Engineer: The target is choline binding protein A from Streptococcus pneumoniae.

Target sequence: GHMLDSERDKARKEVEEYVKKIVGESYAKSTKKRHTITVALVNELNNIKNEYLNKIVESTSESQLQILMMESRSKVDEAVSKFEK

Starting minibinder: DDEDLEEFMEALVKEQIKDVDLILVLVKEIVKDAIKEAGGEVESEKEVIDKLIKKFHKMRKRFLKKFKDDPELVERGRKLYNQIIELFKQLRDQ

Predicted complex (target, then binder):
Amino acid sequence: GHMLDSERDKARKEVEEYVKKIVGESYAKSTKKRHTITVALVNELNNIKNEYLNKIVESTSESQLQILMMESRSKVDEAVSKFEK
Amino acid sequence: DDEDLEEFMEALVKEQIKDVDLILVLVKEIVKDAIKEAGGEVESEKEVIDKLIKKFHKMRKRFLKKFKDDPELVERGRKLYNQIIELFKQLRDQ
Repeated sequence: GHMLDSERDKARKEVEEYVKKIVGESYAKSTKKRHTITVALVNELNNIKNEYLNKIVESTSESQLQILMMESRSKVDEAVSKFEK
Repeated sequence: DDEDLEEFMEALVKEQIKDVDLILVLVKEIVKDAIKEAGGEVESEKEVIDKLIKKFHKMRKRFLKKFKDDPELVERGRKLYNQIIELFKQLRDQ
């Protein structure tokens, strides 16, 4: 009910804030010759965010919300690692 | 430097990123860079942002001219540039 809705809001905000943090850092680290790569990474991070926000909306338990938050961070970190090579 | 921002904007328009919160993050980073480039100069934050607004108006004009034969890209570019200019104005007025 209303308690699970509060936990969904918290999980949504945590996913959103981590993605925003990483987008800002990725732009700040970019060089002139890497702008296309930086925009591609930002697009991928946006896709990950949307994927996990959708899963959070459908979640039915606090334990699943915790898993989704952890998975989203892992996916974001993995995407950054791929673009930093 | 202006060429670098134009290339970034072209890539951003072509990727069709529409999320307002992410665009705002990028706008704030652009302002932060411009403040750093002003360095020890006497310019206020508002003056730096006003210069960015003027610059983005000129960049928008060049973008629309460059891609005039691609109506979808022109529309996407106009919308994104207008959105970013409006965000600059909101940050200036805080």

Analyst: All the structures and binding effects here are computed predictions, not measurements.

Engineer: The first trial puts D4N and F8I into the binder's first helix. How does it fare?

Analyst: It ranks far lower than the starting design, which remains our template. D4 rested against target K32, and F8 against target Y27, H35 and V39. The variant has no reliable pose, but isoleucine may be unable to cover that patch as a flat ring does.

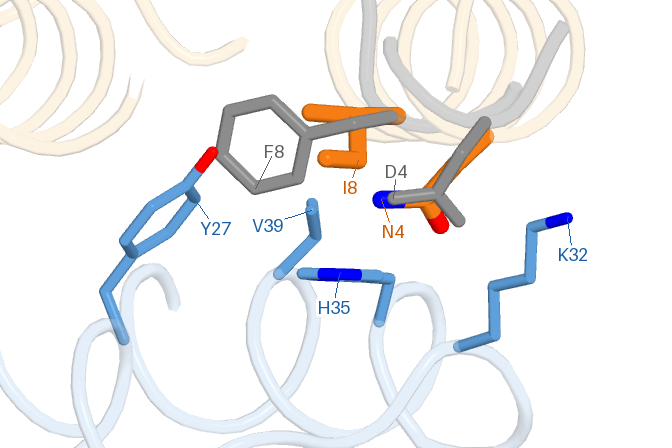
F8I and D4N beside target Y27, K32, H35 and V39, with old side chains gray, new ones orange and target residues blue. These views use one predicted model apiece and draw its polar contacts as dashes; the text follows the consensus of the predictions, so the two can differ.

Engineer: What about L22H and L26R, in the second helix?

Analyst: They are predicted to be very damaging, with no dependable placement. L22 lay against target K20, V23 and N46, and L26 against V23 and Y27. Polar replacements probably suit the greasy surface around V23 poorly.

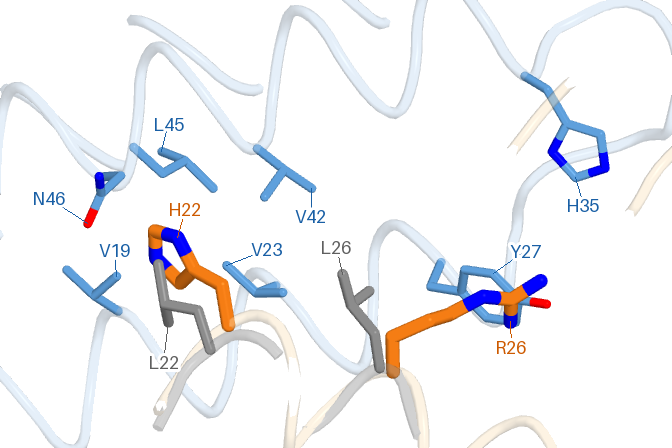
L22H and L26R overlaid on the earlier pose, near target V23, Y27 and N46.

Engineer: And L26K with E29V?

Analyst: This pair also ranks far lower, and its pose is uncertain. Lysine brings a charge to L26's nonpolar contact, while valine shortens a side chain that reached target G24 and Y27. Either could be responsible.

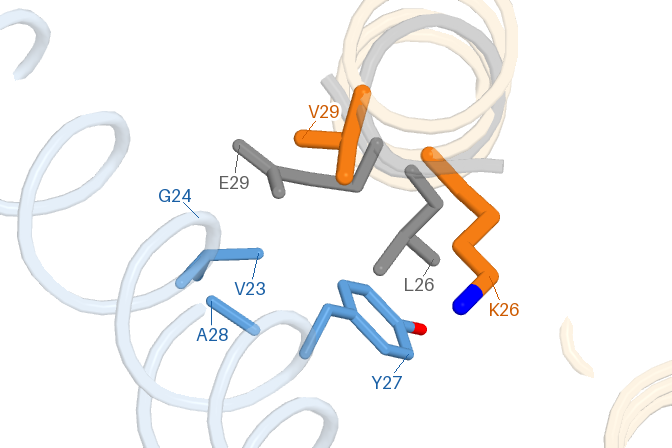
L26K and E29V with target V23, G24 and Y27.

Engineer: Next come D4E and L26Y.

Analyst: They are predicted to impair binding severely. E4 keeps target K32 and adds a backbone hydrogen bond with H35, but Y26 holds only Y27, losing V23. Binder L22, E29 and I30 lose contacts too, suggesting that the larger ring displaces the second helix.

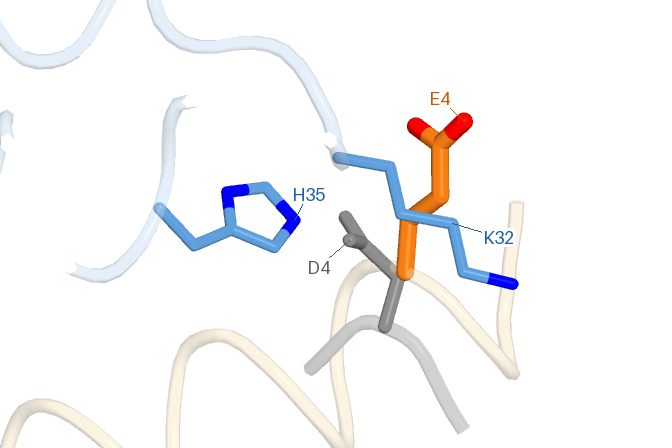
D4E beside target K32 and H35.

Engineer: How do D4M and L22F do?

Analyst: They underperform badly in silico, yielding no trustworthy pose. Methionine removes a negative charge near target K32, and phenylalanine may be too bulky for leucine's place between target K20, V23 and N46.

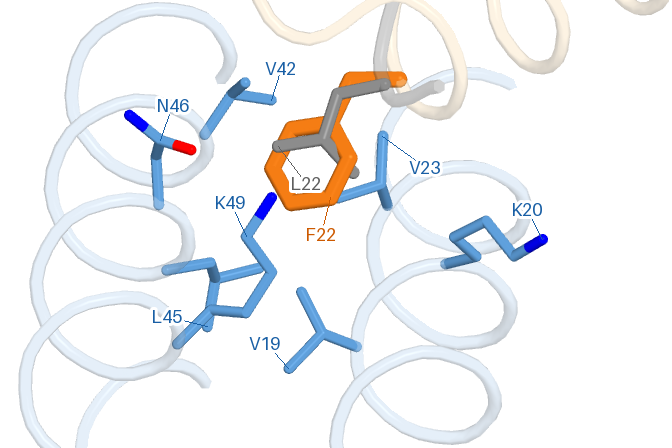
L22F among target K20, V23 and N46.

Engineer: What happens with I23L and D33R, both in the second helix?

Analyst: The pair is predicted to improve binding and becomes the template. Binder position 23 has no lasting target contact either way. D33 only grazed target Y27, whereas the longer R33 lies against it and hydrogen-bonds to the backbone of Y27 and S30. Binder D4 also gains a hydrogen bond to K32's backbone. Arginine is the likelier contributor, though this trial doesn't isolate it.

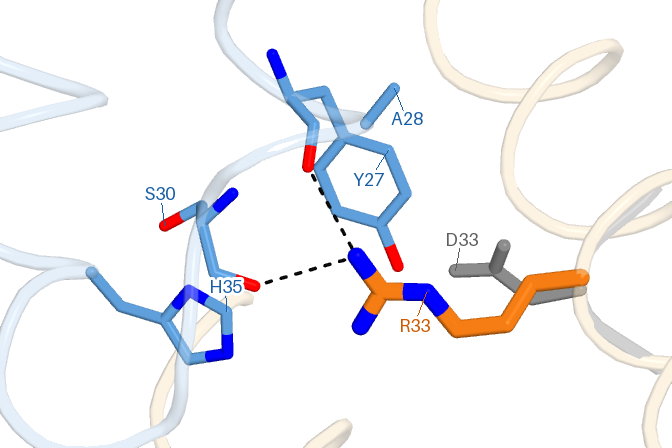
D33R near target Y27 and S30.

Engineer: Back in the first helix, what of E7H and F8H?

Analyst: They rank far below the template. H7 settles against target K32, which E7 only brushed, but H8 keeps Y27 and H35 while losing V39. Binder I17, L26 and I30 also shed contacts. A smaller, more polar ring at position 8 may anchor the interface less well.

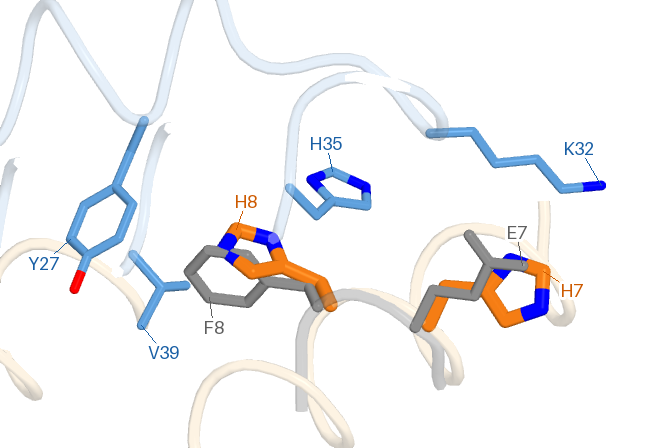
E7H and F8H with target Y27, K32, H35 and V39.

Engineer: And E15Q alone, in the loop after that helix?

Analyst: It is predicted to be tolerated, ranking about level, so the template stays. Glutamine still rests on target V39 and N43 but lacks glutamate's hydrogen bond to N43. Neither that bond nor the charge appears essential.

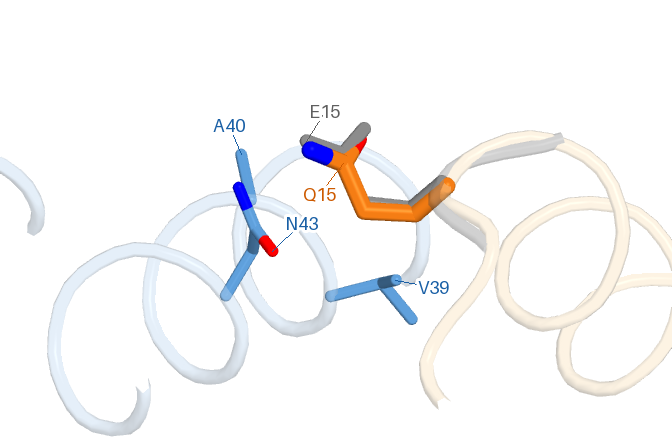
E15Q beside target V39 and N43.

Engineer: The next trial pairs L12V, in the first helix, with E29R.

Analyst: It is predicted to diminish binding. V12 still meets target V39, and R29 still meets G24 and Y27, so the contacts don't explain the drop.

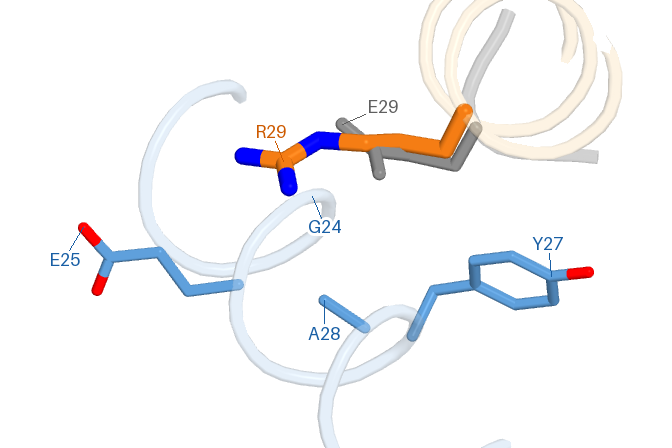
E29R near target G24 and Y27.

Engineer: What do L22Y and V25W do in the second helix?

Analyst: They are predicted to be highly damaging, and no convincing pose emerges. L22 sat against target V23 and N46, and V25 against K20 and V23. Large rings probably crowd this close fit between helices.

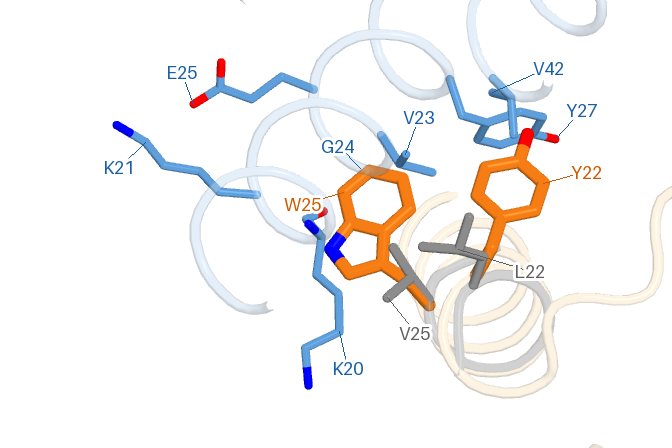
L22Y and V25W overlaid on the earlier pose, near target K20, V23 and G24.

Engineer: How about Q16P, in the loop?

Analyst: It outperforms the template in silico and replaces it. Q16 had no persistent target contact, and P16 only skims target N43. Around it, binder E15 gains a backbone hydrogen bond with N43 and D4 gains one with H35, while A11 shifts from V39 to H35 and I17 leaves N43. Proline restricts the backbone, so it may hold the loop in a favorable shape.

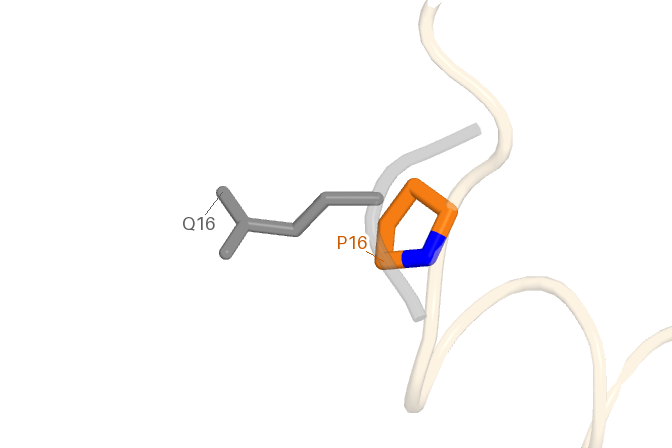
Q16P, with no target residue close enough to be drawn.

Engineer: Then A11E with E15S?

Analyst: That ranks lower. E11 extends alanine's contact with target H35 to T36 and V39, but the short S15 loses N43, backbone hydrogen bond included, and hardly reaches V39. Binder E3 and E7 also let go of target K32, and L12 of V39. The gains apparently don't cover the losses.

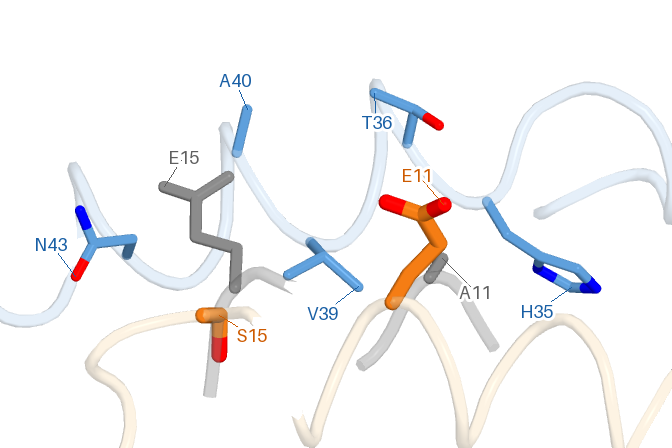
A11E and E15S along target H35, T36, V39 and N43.

Engineer: What about I17V in the loop and F56L in the third helix?

Analyst: Together they are predicted to boost binding, giving a new template. The smaller V17 keeps isoleucine's contact with target V42, and position 56 stays off the interface. Binder E15 picks up target A40, and R33 regains a backbone hydrogen bond to S30. The binder may seat slightly differently, but neither mutation can be credited alone.

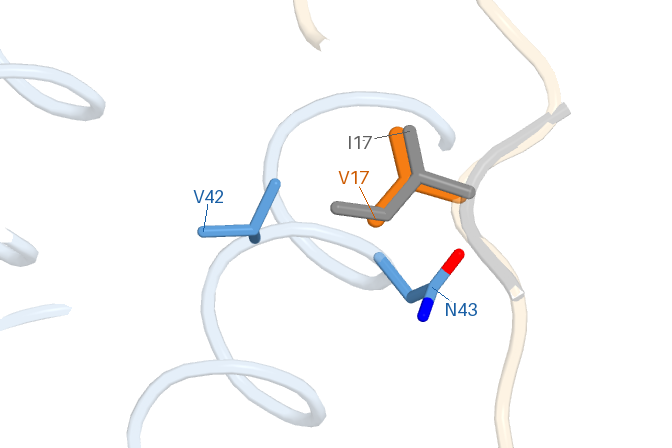
I17V beside target V42 and N43.

Engineer: And E29L by itself?

Analyst: It is predicted to impair binding. Leucine touches target G24 and Y27 just as glutamate did. However, binder V25 loses target V23, and R33 gives up its bond to S30's backbone while gaining one to Y27. Extra hydrophobicity here seems to unsettle the neighbors.

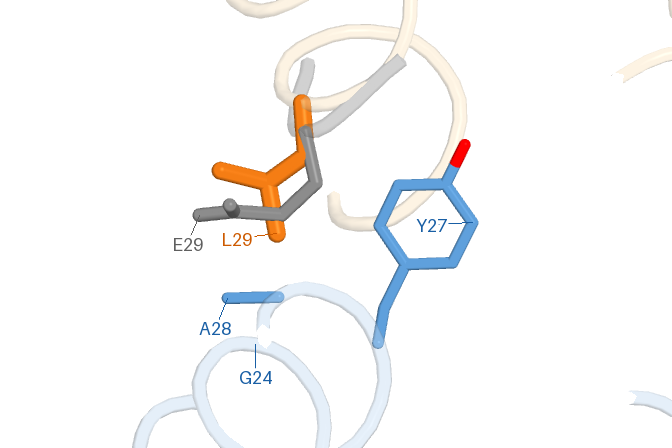
E29L near target G24, Y27 and A28.

Engineer: Suppose F8H is combined with E29D.

Analyst: That ranks far lower, without a credible pose. Both F8 and E29 leaned on target Y27, so a more polar ring and a shorter acid may weaken the hold on that tyrosine from both helices.

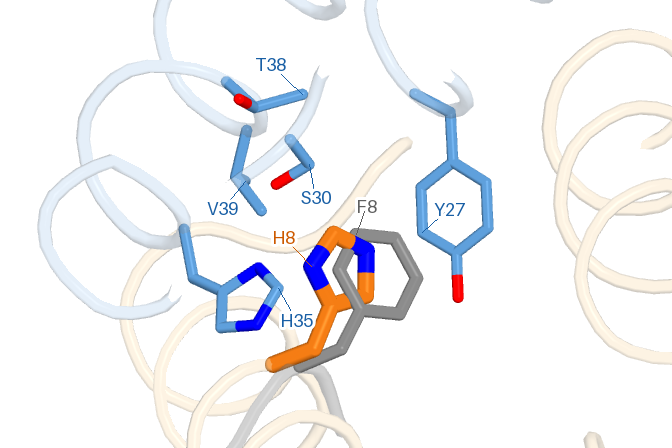
F8H beside target Y27, H35 and V39.

Engineer: How does L12Y with L22A turn out?

Analyst: It underperforms in silico. Y12 scarcely reaches target V39, where leucine packed. L22 nestled among target V19, K20, V23 and N46, while alanine only grazes V23, V42 and N46, probably leaving a gap. Binder E15 also loses N43, although P16 gains a backbone hydrogen bond there.

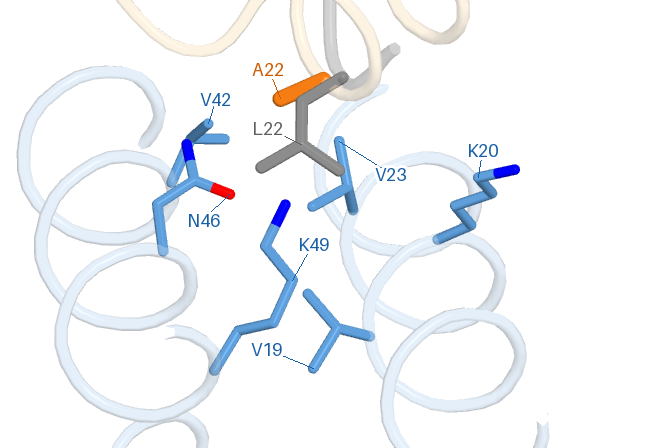
L22A among target V19, K20, V23, V42 and N46.

Engineer: Next, V20P and R33D in the second helix.

Analyst: The pair is predicted to be damaging. Binder position 20 makes no stable target contact before or after. Aspartate at 33 loses the hydrogen bonds to the backbone of target Y27 and S30, and only brushes Y27. That fits a useful role for arginine, though proline could also affect the helix.

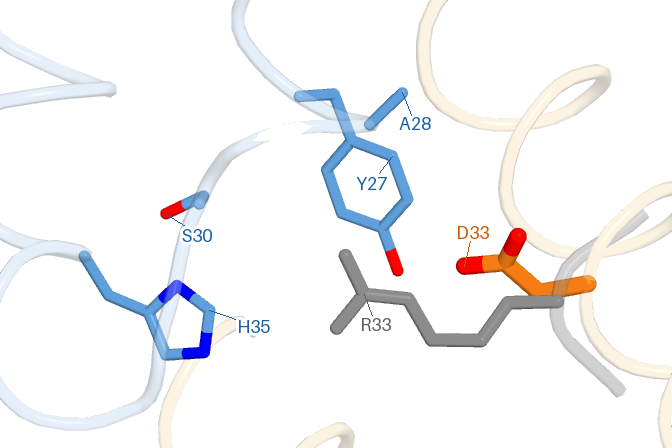
R33D near target Y27 and S30.

Engineer: And R33D with V17I?

Analyst: This ranks lower too. I17 keeps target V42, while D33 again forfeits arginine's hydrogen bonds and packing. Binder E3 and E7 lose target K32 as well. The recurring drop points toward R33, but undoing I17V may contribute.

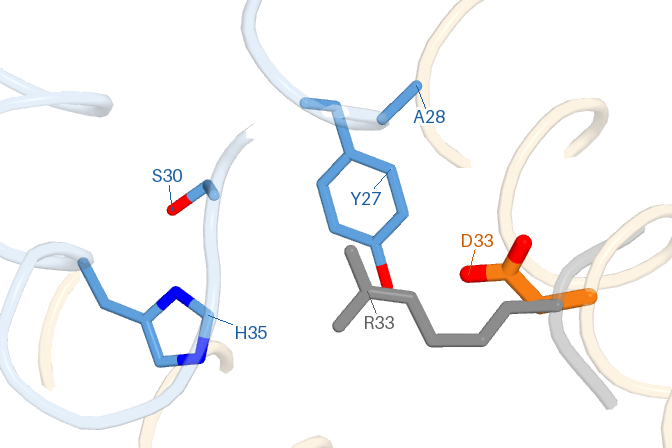
R33D with target Y27, A28 and S30.

Engineer: What about F8M with I30V, in the second helix?

Analyst: They are predicted to diminish binding. M8 retains target Y27 and H35 but not V39, and the smaller V30 still touches Y27. Binder D4 loses its backbone-mediated hydrogen bonds with target K32 and H35, although D1 gains a salt bridge to K32. Flexible methionine seems an incomplete substitute for the ring.

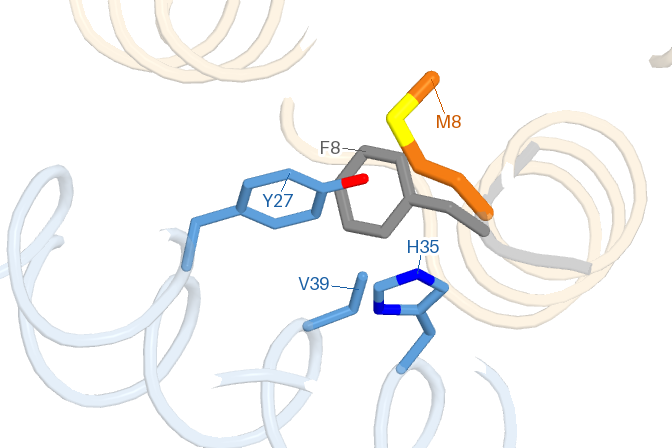
F8M beside target Y27, H35 and V39.

Engineer: Which design is best overall?

Analyst: The template carrying Q16P, I17V, I23L, D33R and F56L. It ranks far higher than the start, with a confidently predicted interface.

Final sequence: DDEDLEEFMEALVKEPVKDVDLLLVLVKEIVKRAIKEAGGEVESEKEVIDKLIKKLHKMRKRFLKKFKDDPELVERGRKLYNQIIELFKQLRDQ

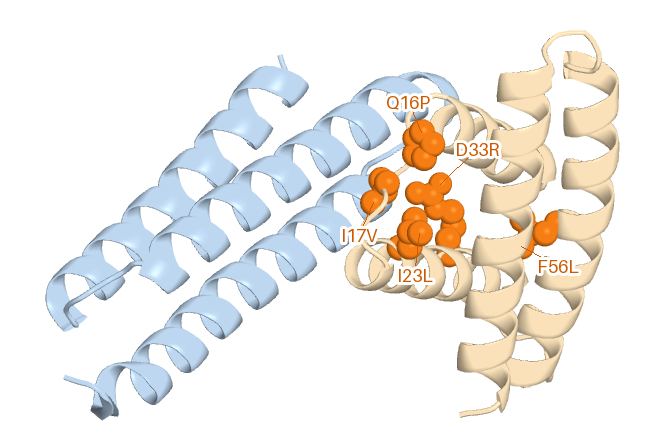
The final complex, with the target pale blue, the binder pale orange and side chains that differ from the start as orange spheres.

Engineer: So what does this target want from a binder?

Analyst: The predictions favor a closely fitted nonpolar center. Binder F8 spans target Y27, H35 and V39, with L12 also on V39. Medium-sized aliphatic residues at 22, 25, 26 and 30 cover the stretch from target V19 to Y27. In the loop, the predictions favor proline at 16, a long polar side chain at 15 against target N43, and valine at 17 against V42.

The edges are polar. Binder E3 and D19 form salt bridges with target K32 and K49, and D4 hydrogen-bonds to K32 and H35. Glutamate is preferred at 29, even over leucine, and arginine at 33 can reach the target's backbone at Y27 and S30.

The predictions argue against replacing F8, putting charges or rings at 26, moving to rings or alanine at 22, and returning 33 to aspartate. Those warnings come from paired mutations, so each position's share remains an inference.